Shaping a Nanobody Against an Acyl Carrier Protein

The target is an acyl carrier protein from Myxococcota, possibly a single domain of a longer chain. The site is a largely helical surface that mixes acidic, polar and nonpolar side chains. Because the structures and outcomes here are computed rather than measured, every effect on binding should be read as a prediction.

Target sequence: MSIADQVMQIIAEHLEKDVEELNPDALFVQDMGADSLDLSELVIAFEQTFNIRVPPEHAAQIRSPRSAIEYIEARASGAPGKTA

Starting nanobody sequence: QVQLQESGGGLVQAGGSLRLSCAKSGRRIITLAMGWFRQAPGKEREFVAAIATLTDTTNYADSVKGRFTILRDKGMNTAYLQMNSLEPEDTAVYYCAAARRPNIGGGLYNFWGQGTQVTVSS

The two are predicted to dock like this:
């Protein structure tokens, strides 16, 4: 699975949505019904799945599926030779 | 505010089968692994089985391999333990557990159910 596919699956499962119906540009809070706990939980899932650290000051960048994918791809791609 | 609720326990004759269920309720909390543990009277709690939620990778204690199967409903946050060929030695309180990490070993689990009794009579 690509990073994008994995991110979409994590989001869909947590927010109880069908992954095929997710709009990558929808906002978690305004459009998908996520609350602040949902957002912090998604960040934890991304950290654990992709073995990255998301500092609290970066969490505001992760507002939609697309922004999450972009954030993670930039950080996972920036650590070559350490990924399995 | 997150609770795991086991169900499906009971009394069964040796050689019989039971299916345990574990439902996660309350706030939506990310769990990347779900597992089952058991504790017989006077013994330490022991690992039974676990499943990683993204990959469906499974792990089993040697004592239950081939007899027990861990399953989950994708999108329902529910895990099951299908227990076949039950023996009196399987008698225990069975606990559901969930981890915020994709760890399927006997290691750290963040959330625990209250347990359901399984009794296997000869």
């Amino acid at each position: 699975m690509s990073i994008a596919d994995q991110v979409m699956q994590i989001i869909a499962e947590h927010l109880e949505k069908d992954v095929e119906e997710l709009n990558p540009d929808a906002l978690f809070v305004q459009d998908m019904g996520a609350d602040s706990l949902d957002l912090s939980e998604l960040v934890i899932a991304f950290e654990q799945t992709f073995n990255i650290r998301v500092p609290p000051e970066h969490a505001a960048q992760i507002r939609s599926p697309r922004s999450a994918i972009e954030y993670i791809e930039a950080r996972a791609s920036g650590a070559p030779g350490k990924t399995a | 505010q997150v609770q795991l609720q086991e169900s499906g326990g009971g009394l069964v004759q040796a050689g019989g089968s039971l299916r345990l269920s574990c439902a996660k309720s309350g706030r939506r909390i990310i769990t990347l692994a779900m597992g089952w543990f058991r504790q017989a009277p006077g013994k330490e709690r022991e690992f039974v089985a676990a499943i990683a939620t993204l990959t469906d990778t499974t792990n089993y204690a040697d004592s239950v391999k081939g007899r027990f199967t861990i399953l989950r409903d994708k999108g329902m946050n529910t895990a099951y333990l299908q227990m076949n060929s039950l023996e009196p030695e399987d008698t225990a309180v069975y606990y559901c557990a969930a981890a915020r990490r994709p760890n399927i070993g006997g290691g750290l689990y963040n959330f625990w159910g209250q347990g359901t009794q399984v009794t296997v009579s000869s």

Residues are numbered sequentially along each chain, not by an antibody convention. In the starting complex, the nanobody's first binding loop, CDR1, lies against target residues including His14, Leu37, Asp38, Glu41 and Ala45. The binder's framework residue Arg72 forms a salt bridge with target Glu13, and its CDR3 residue Arg100 forms one with target Glu41. Each round makes replacements in the best binder so far, called the parent.

Round 1 introduces R27L, I30L and L32I, all in CDR1. Our calculations indicate that they strongly disfavor complex formation. In the parent, Arg27 rests against target Leu37, Leu32 grazes the site, and Ile30 fits against target His14, Glu41 and Ala45 while its backbone donates a hydrogen bond to Glu41. The variant cannot be placed reliably on the target. Leucine and isoleucine branch at different carbons, so exchanging them may spoil a close fit, although the lost arginine could also be responsible.

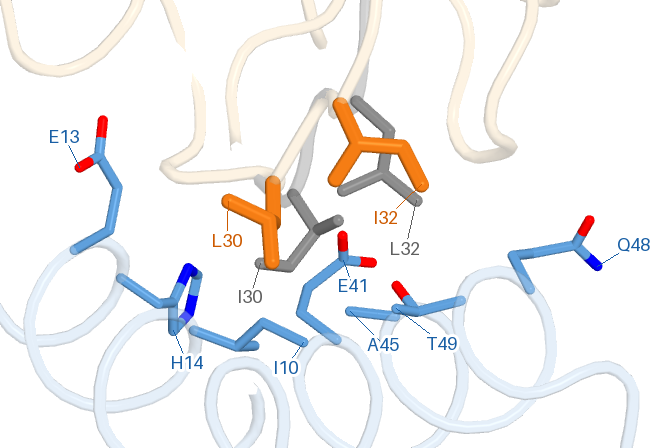
I30L and L32I near target His14, Glu41, Ala45 and Gln48, with old side chains in gray, new ones in orange and target residues in blue. Each close-up shows one of several predicted models, with close polar atoms joined by dashes; the text goes by what most predictions agree on, which may be fewer bonds.

Round 2 combines I29Q, I30F and R100Y. With these replacements, the binder is predicted to bind less tightly. No dependable complex emerges, but the parent shows what is at stake: Ile29 lies against target Leu37 and Glu41, and Arg100 pairs with Glu41. Tyrosine cannot supply that positive charge, and phenylalanine may be too broad for the space Ile30 fills.

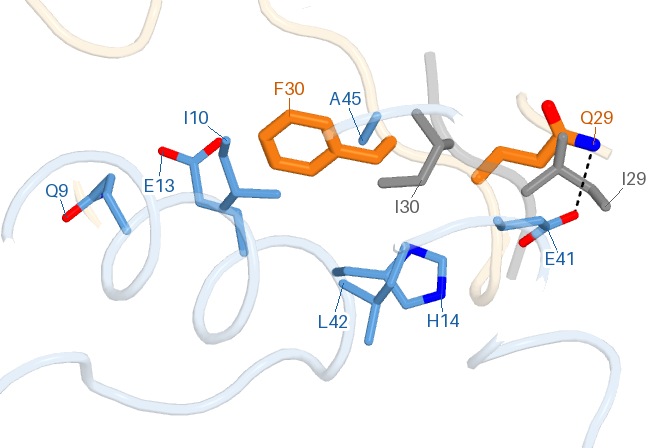
I30F and I29Q near target His14, Glu41, Leu42 and Ala45.

Round 3 makes R28M, L32N and R101L. By the model's reckoning, this variant is a much weaker binder than the parent. Its position on the target is uncertain. The parent's Arg28 lies along target His14 and Glu16 and forms a salt bridge with Asp38, whereas Leu32 and Arg101 make only glancing contact. Methionine preserves much of arginine's length but none of its charge, making the lost bridge a plausible cause.

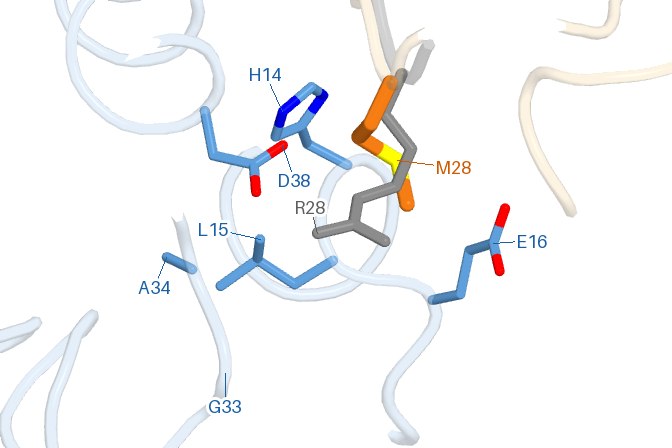
R28M, laid onto the parent's pose, near target His14, Glu16 and Asp38.

Round 4 pairs R28N with R100Y. The calculations suggest that the pair greatly hinders association. The binder gives up the arginines that engage target Asp38 and Glu41, and no trustworthy binding geometry remains. Both new side chains can form hydrogen bonds, but neutral groups are probably poor substitutes for cations on this acidic surface.

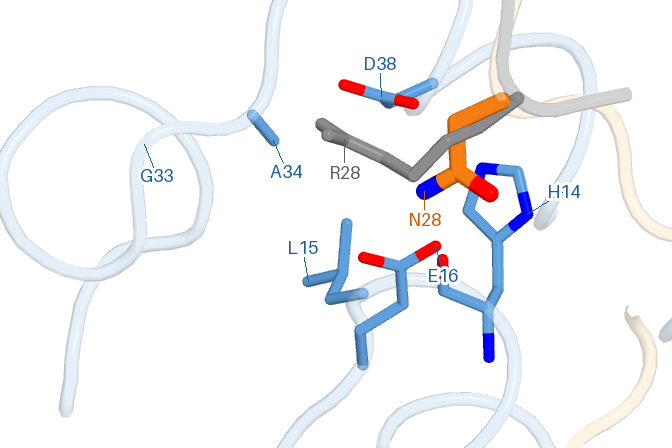
R28N, laid onto the parent's pose, near target His14, Glu16 and Asp38.

Round 5 changes CDR2 with L54I, T55V and D56R. With these, the modeled binder appears to hold the target more tightly. Leu54 only brushes the surface, whereas Ile54 settles against target Gln6, Gln9 and Ile10. Thr55 has no consistent contact, but Val55, with a methyl in place of the hydroxyl, meets target Met1 and Gln6. This added packing may explain the gain. Position 56 has no stable partner before or after, though its charge reversal could help near an acidic target. All three replacements are carried forward.

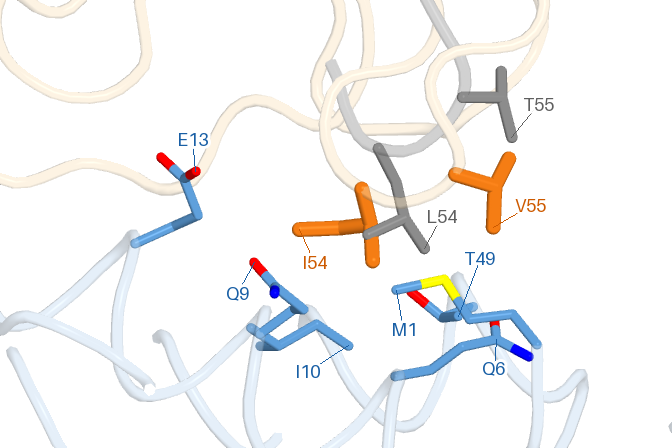
L54I and T55V beside target Met1, Gln6, Gln9 and Ile10.

Round 6 introduces R28N and I29H. The model rates this variant a far weaker binder than the new parent, and cannot position it with confidence. Asparagine again removes the binder's bridge to target Asp38, while histidine puts a polar ring where Ile29 lies against target Glu41. Either could unsettle CDR1.

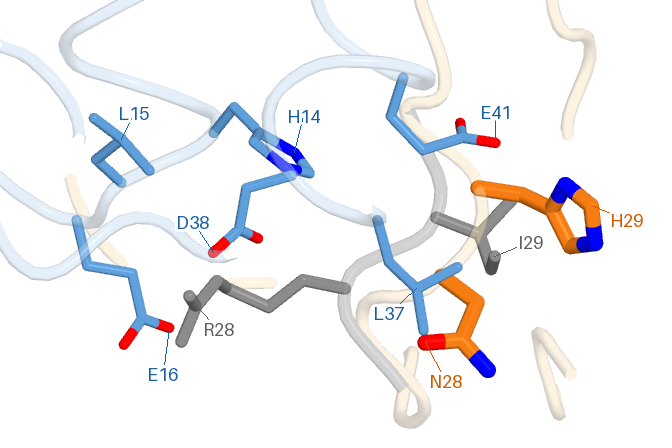
R28N and I29H near target His14, Asp38 and Glu41.

Round 7 makes R28G and R101S. Our calculations indicate that they disfavor complex formation. Gly28 merely skims target His14 and Glu41, with no bridge to Asp38, and Ser101 loses most of the contact that Arg101 now makes with target Gln48. The binder's Ile30 gains contact with target Leu42, but this apparently does not make up for two long, charged side chains.

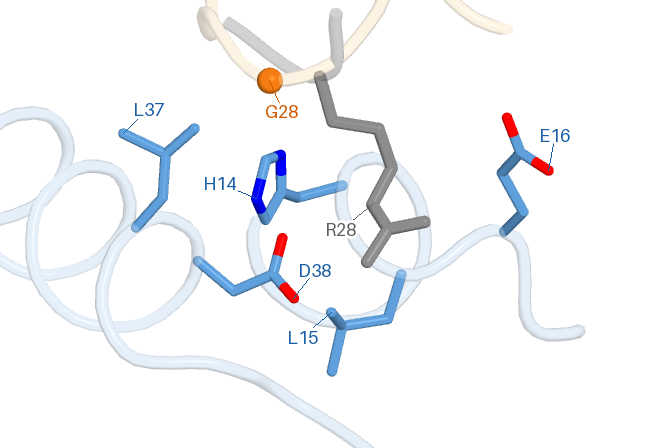
R28G near target His14, Glu16 and Asp38.

Round 8 brings in R27D, R28D and I54D. With the three aspartates, predicted binding is much weaker, and no reliable complex is found. Binder Asp28 would face target Asp38, turning attraction into repulsion. Asp54 would put a charge where isoleucine covers target Ile10 and its neighboring glutamines, a position in which shedding water is likely to be costly.

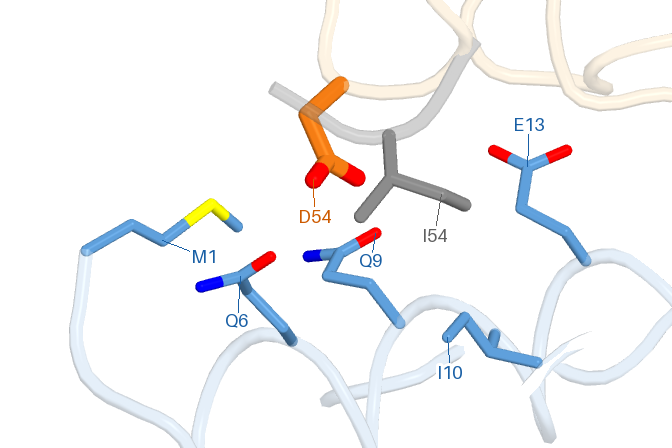
I54D, laid onto the parent's pose, near target Gln6, Gln9 and Ile10.

Round 9 combines R28S and I30S. By the model's reckoning, the variant is a far poorer binder than the parent. Its placement is unresolved. Serine is too short to reproduce either the reach of Arg28 toward target Asp38 or the packing of Ile30 against target His14, Glu41 and Ala45. The backbone hydrogen bond at position 30 remains chemically possible, but may depend on the side chain to hold it in place.

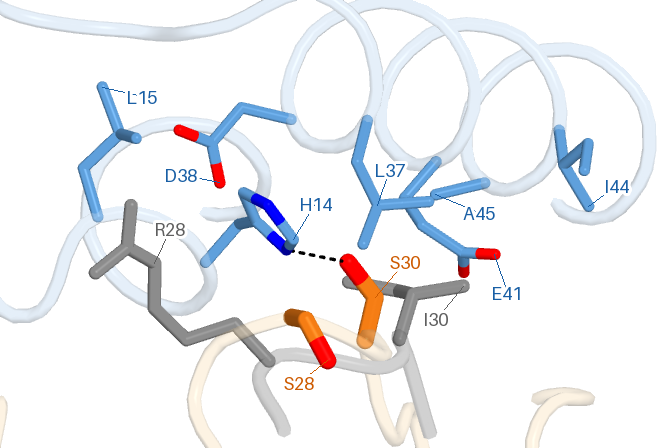
R28S and I30S near target His14, Asp38, Glu41 and Ala45.

Round 10 makes R27W and L32N. The calculations point to a large loss in the tendency to form a complex, with no convincing arrangement of the partners. In this parent, Leu32 rests on target Ala45, whose methyl group offers nothing to the amide of asparagine. Arg27 only grazes target Leu37, so its contacts say little about the effect of tryptophan.

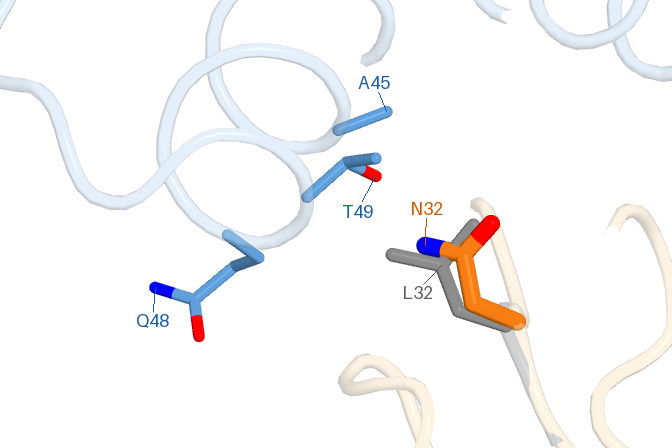
L32N, laid onto the parent's pose, near target Ala45, Gln48 and Thr49.

Round 11 introduces R27H and L32A. With these replacements, the binder is expected to bind far less tightly, and its orientation is again uncertain. Ala32 is nonpolar but may fall short of target Ala45, which leucine reaches. Histidine is mostly uncharged at neutral pH, so this round, like the last, confounds a change in packing with a loss of positive charge.

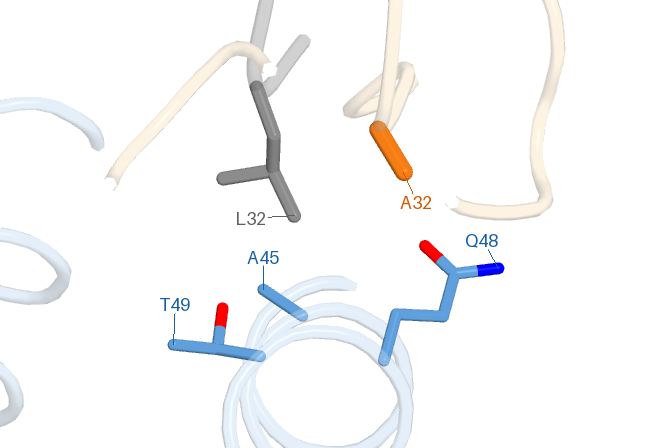
L32A near target Ala45, Gln48 and Thr49.

Round 12 pairs T31L with R101K. The model judges this variant a stronger binder than the parent. Neither threonine nor leucine at position 31 contacts the target consistently, and Lys101 lies against target Gln48 as arginine does. The differences appear elsewhere in the binder: Ile30 gains target Leu42, Leu32 trades target Ala45 for Gln48, and Arg28 loses target Glu16. CDR1 may sit more favorably, but neither replacement can be credited alone. Both pass into the new parent.

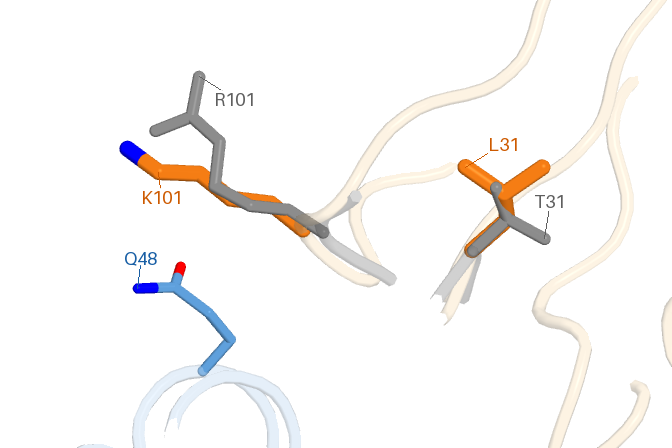
R101K and T31L, shown with target Gln48.

Round 13 makes L32G and R56L. Our calculations indicate that the pair works against complex formation. Gly32 loses leucine's contact with target Gln48, and Leu56 loses arginine's faint contact with target Glu13. The binder's Arg100 and Pro102 pick up target Ile44 and Thr49, respectively, but Ile30 parts from target Leu42. Reduced CDR1 packing and the lost charge may together outweigh the new contacts.

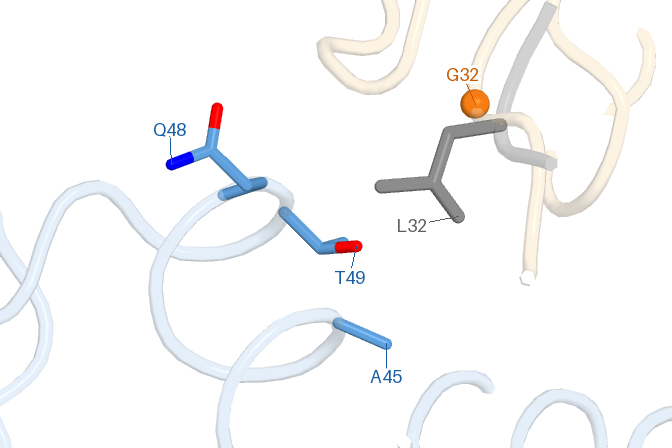
L32G near target Ala45, Gln48 and Thr49.

Round 14 combines I29T, L32V and R56K. With these, the binder appears in the model to bind much less tightly, and has no well-defined position. Lysine retains the charge at 56, but threonine and valine shorten the side chains that meet target Glu41 and Gln48. Even modest trimming of CDR1 may therefore be costly.

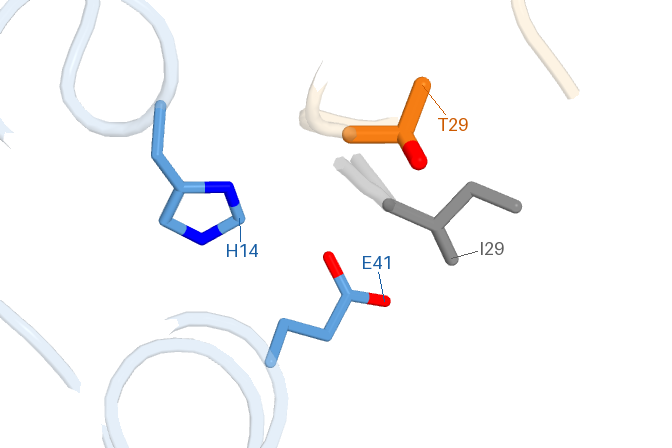
I29T near target His14 and Glu41.

Round 15 introduces I29S, V55T and K101R. By the model's reckoning, the variant is a weaker binder than the parent. Ser29 exchanges packing against target Glu41 for a hydrogen bond to it, Thr55 keeps only a light touch on target Met1 and Gln6, and Arg101 still meets target Gln48. A new hydrogen bond need not repay lost packing, since its partners must first give up bonds to water.

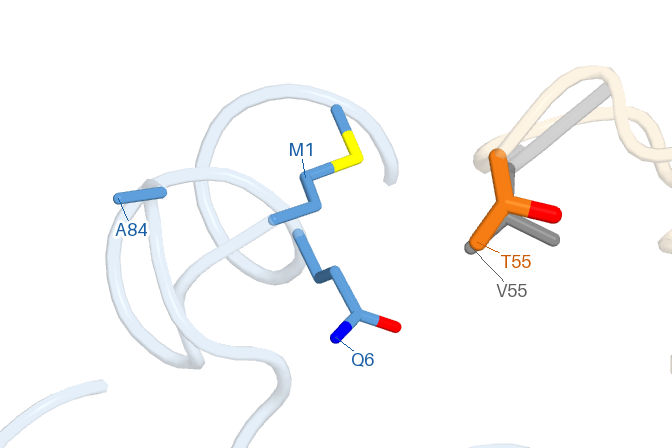
V55T near target Met1 and Gln6.

Round 16 makes R56T and P102S. The calculations suggest that they strongly disfavor association, leaving no credible complex. The parent's Arg56 and Pro102 only brush target Glu13 and Gln48, respectively, so direct contacts do not explain the loss. Removing a positive charge, or the proline that stiffens CDR3, might matter indirectly.

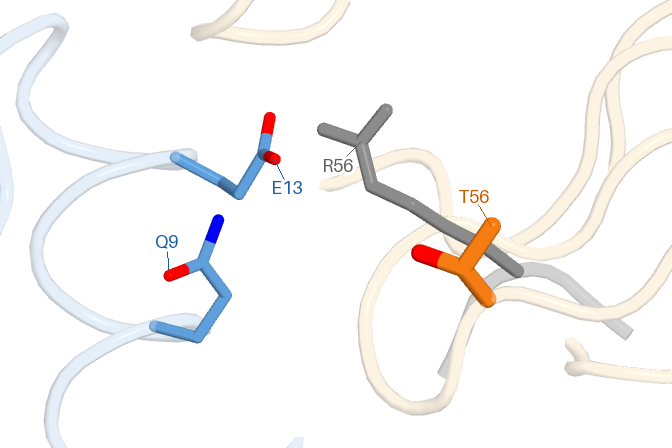
R56T near target Gln9 and Glu13.

Round 17 brings in R27S, L32W and R100G. With this set, the binder's predicted hold on the target is far weaker, and its placement is unreliable. Gly100 cannot form the salt bridge with target Glu41, Ser27 removes another positive charge, and Trp32 may crowd the surface around target Gln48. Their shares of the loss cannot be separated.

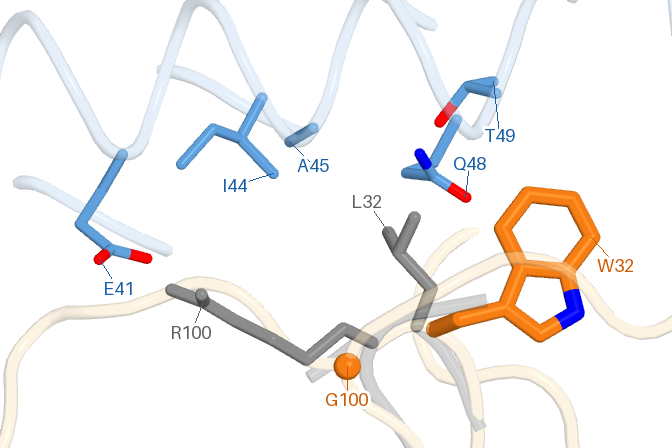
L32W and R100G, laid onto the parent's pose, near target Glu41, Ala45 and Gln48.

Round 18 pairs I29Y with L32Y. The model rates this variant a much poorer binder than the parent and finds no secure position for it. Rigid aromatic rings replace the aliphatic side chains that meet target Glu41 and Gln48. Since variants with smaller residues here also lose ground, these positions seem to need a particular shape more than added bulk.

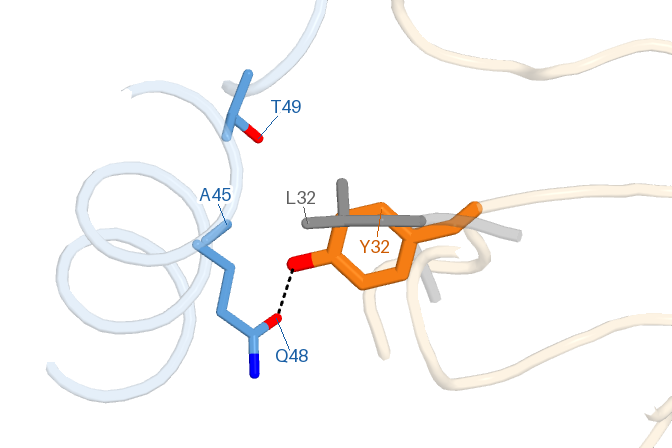
L32Y near target Ala45, Gln48 and Thr49.

Round 19 changes CDR3 with A99G and N110D. Our calculations indicate that they favor complex formation. Neither position contacts the target consistently before or after, although the binder's Leu32 gains contact with target Thr49. An adjustment of loop shape is possible, but the contacts leave the cause open. Both replacements are kept.

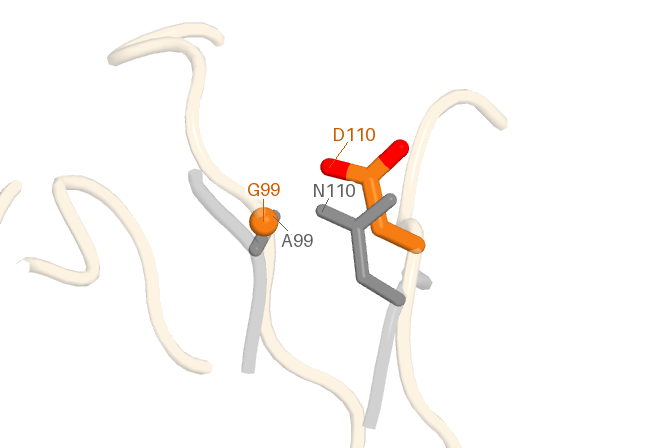
A99G and N110D, with no target residue close enough to be drawn.

This last variant is the best overall, carrying T31L, L54I, T55V, D56R, A99G, R101K and N110D. It is predicted to bind far better than the starting nanobody, although confidence in its modeled interface is only moderate.

Final nanobody sequence: QVQLQESGGGLVQAGGSLRLSCAKSGRRIILLAMGWFRQAPGKEREFVAAIATIVRTTNYADSVKGRFTILRDKGMNTAYLQMNSLEPEDTAVYYCAAGRKPNIGGGLYDFWGQGTQVTVSS

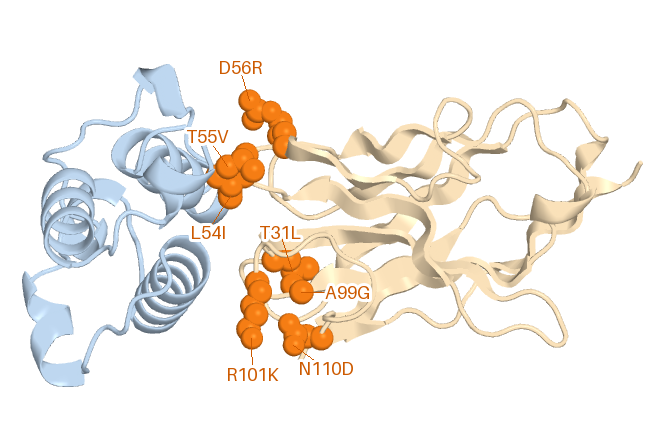
The final complex, with the target in pale blue, the binder in pale orange and side chains that differ from the start as orange spheres.

For this target, the predictions favor a binder that combines well-placed positive charges with closely fitted aliphatic side chains. Binder Arg28 pairs with target Asp38 and hydrogen-bonds to the backbone of His14, while Arg100 pairs with target Glu41. Framework Arg72 and Met76, never varied here, engage target Glu13. Ile30 supplies the central packing against target His14, Glu41, Leu42 and Ala45, flanked by Ile29 on target Glu41 and Leu32 on target Gln48 and Thr49. Branched nonpolar residues at binder positions 54 and 55 cover target Met1, Gln6, Gln9 and Ile10, and a long basic residue at 101 suits target Gln48.

The predictions weigh against removing the salt-bridging arginines, placing acidic residues at binder positions 28 or 54, and making positions 29, 30 or 32 smaller, polar or aromatic. Arg27, Arg56 and Pro102 also seem worth keeping despite their sparse contacts. Since every round changes several residues together, these preferences are inferences from combinations, best supported where different variants at one position agree.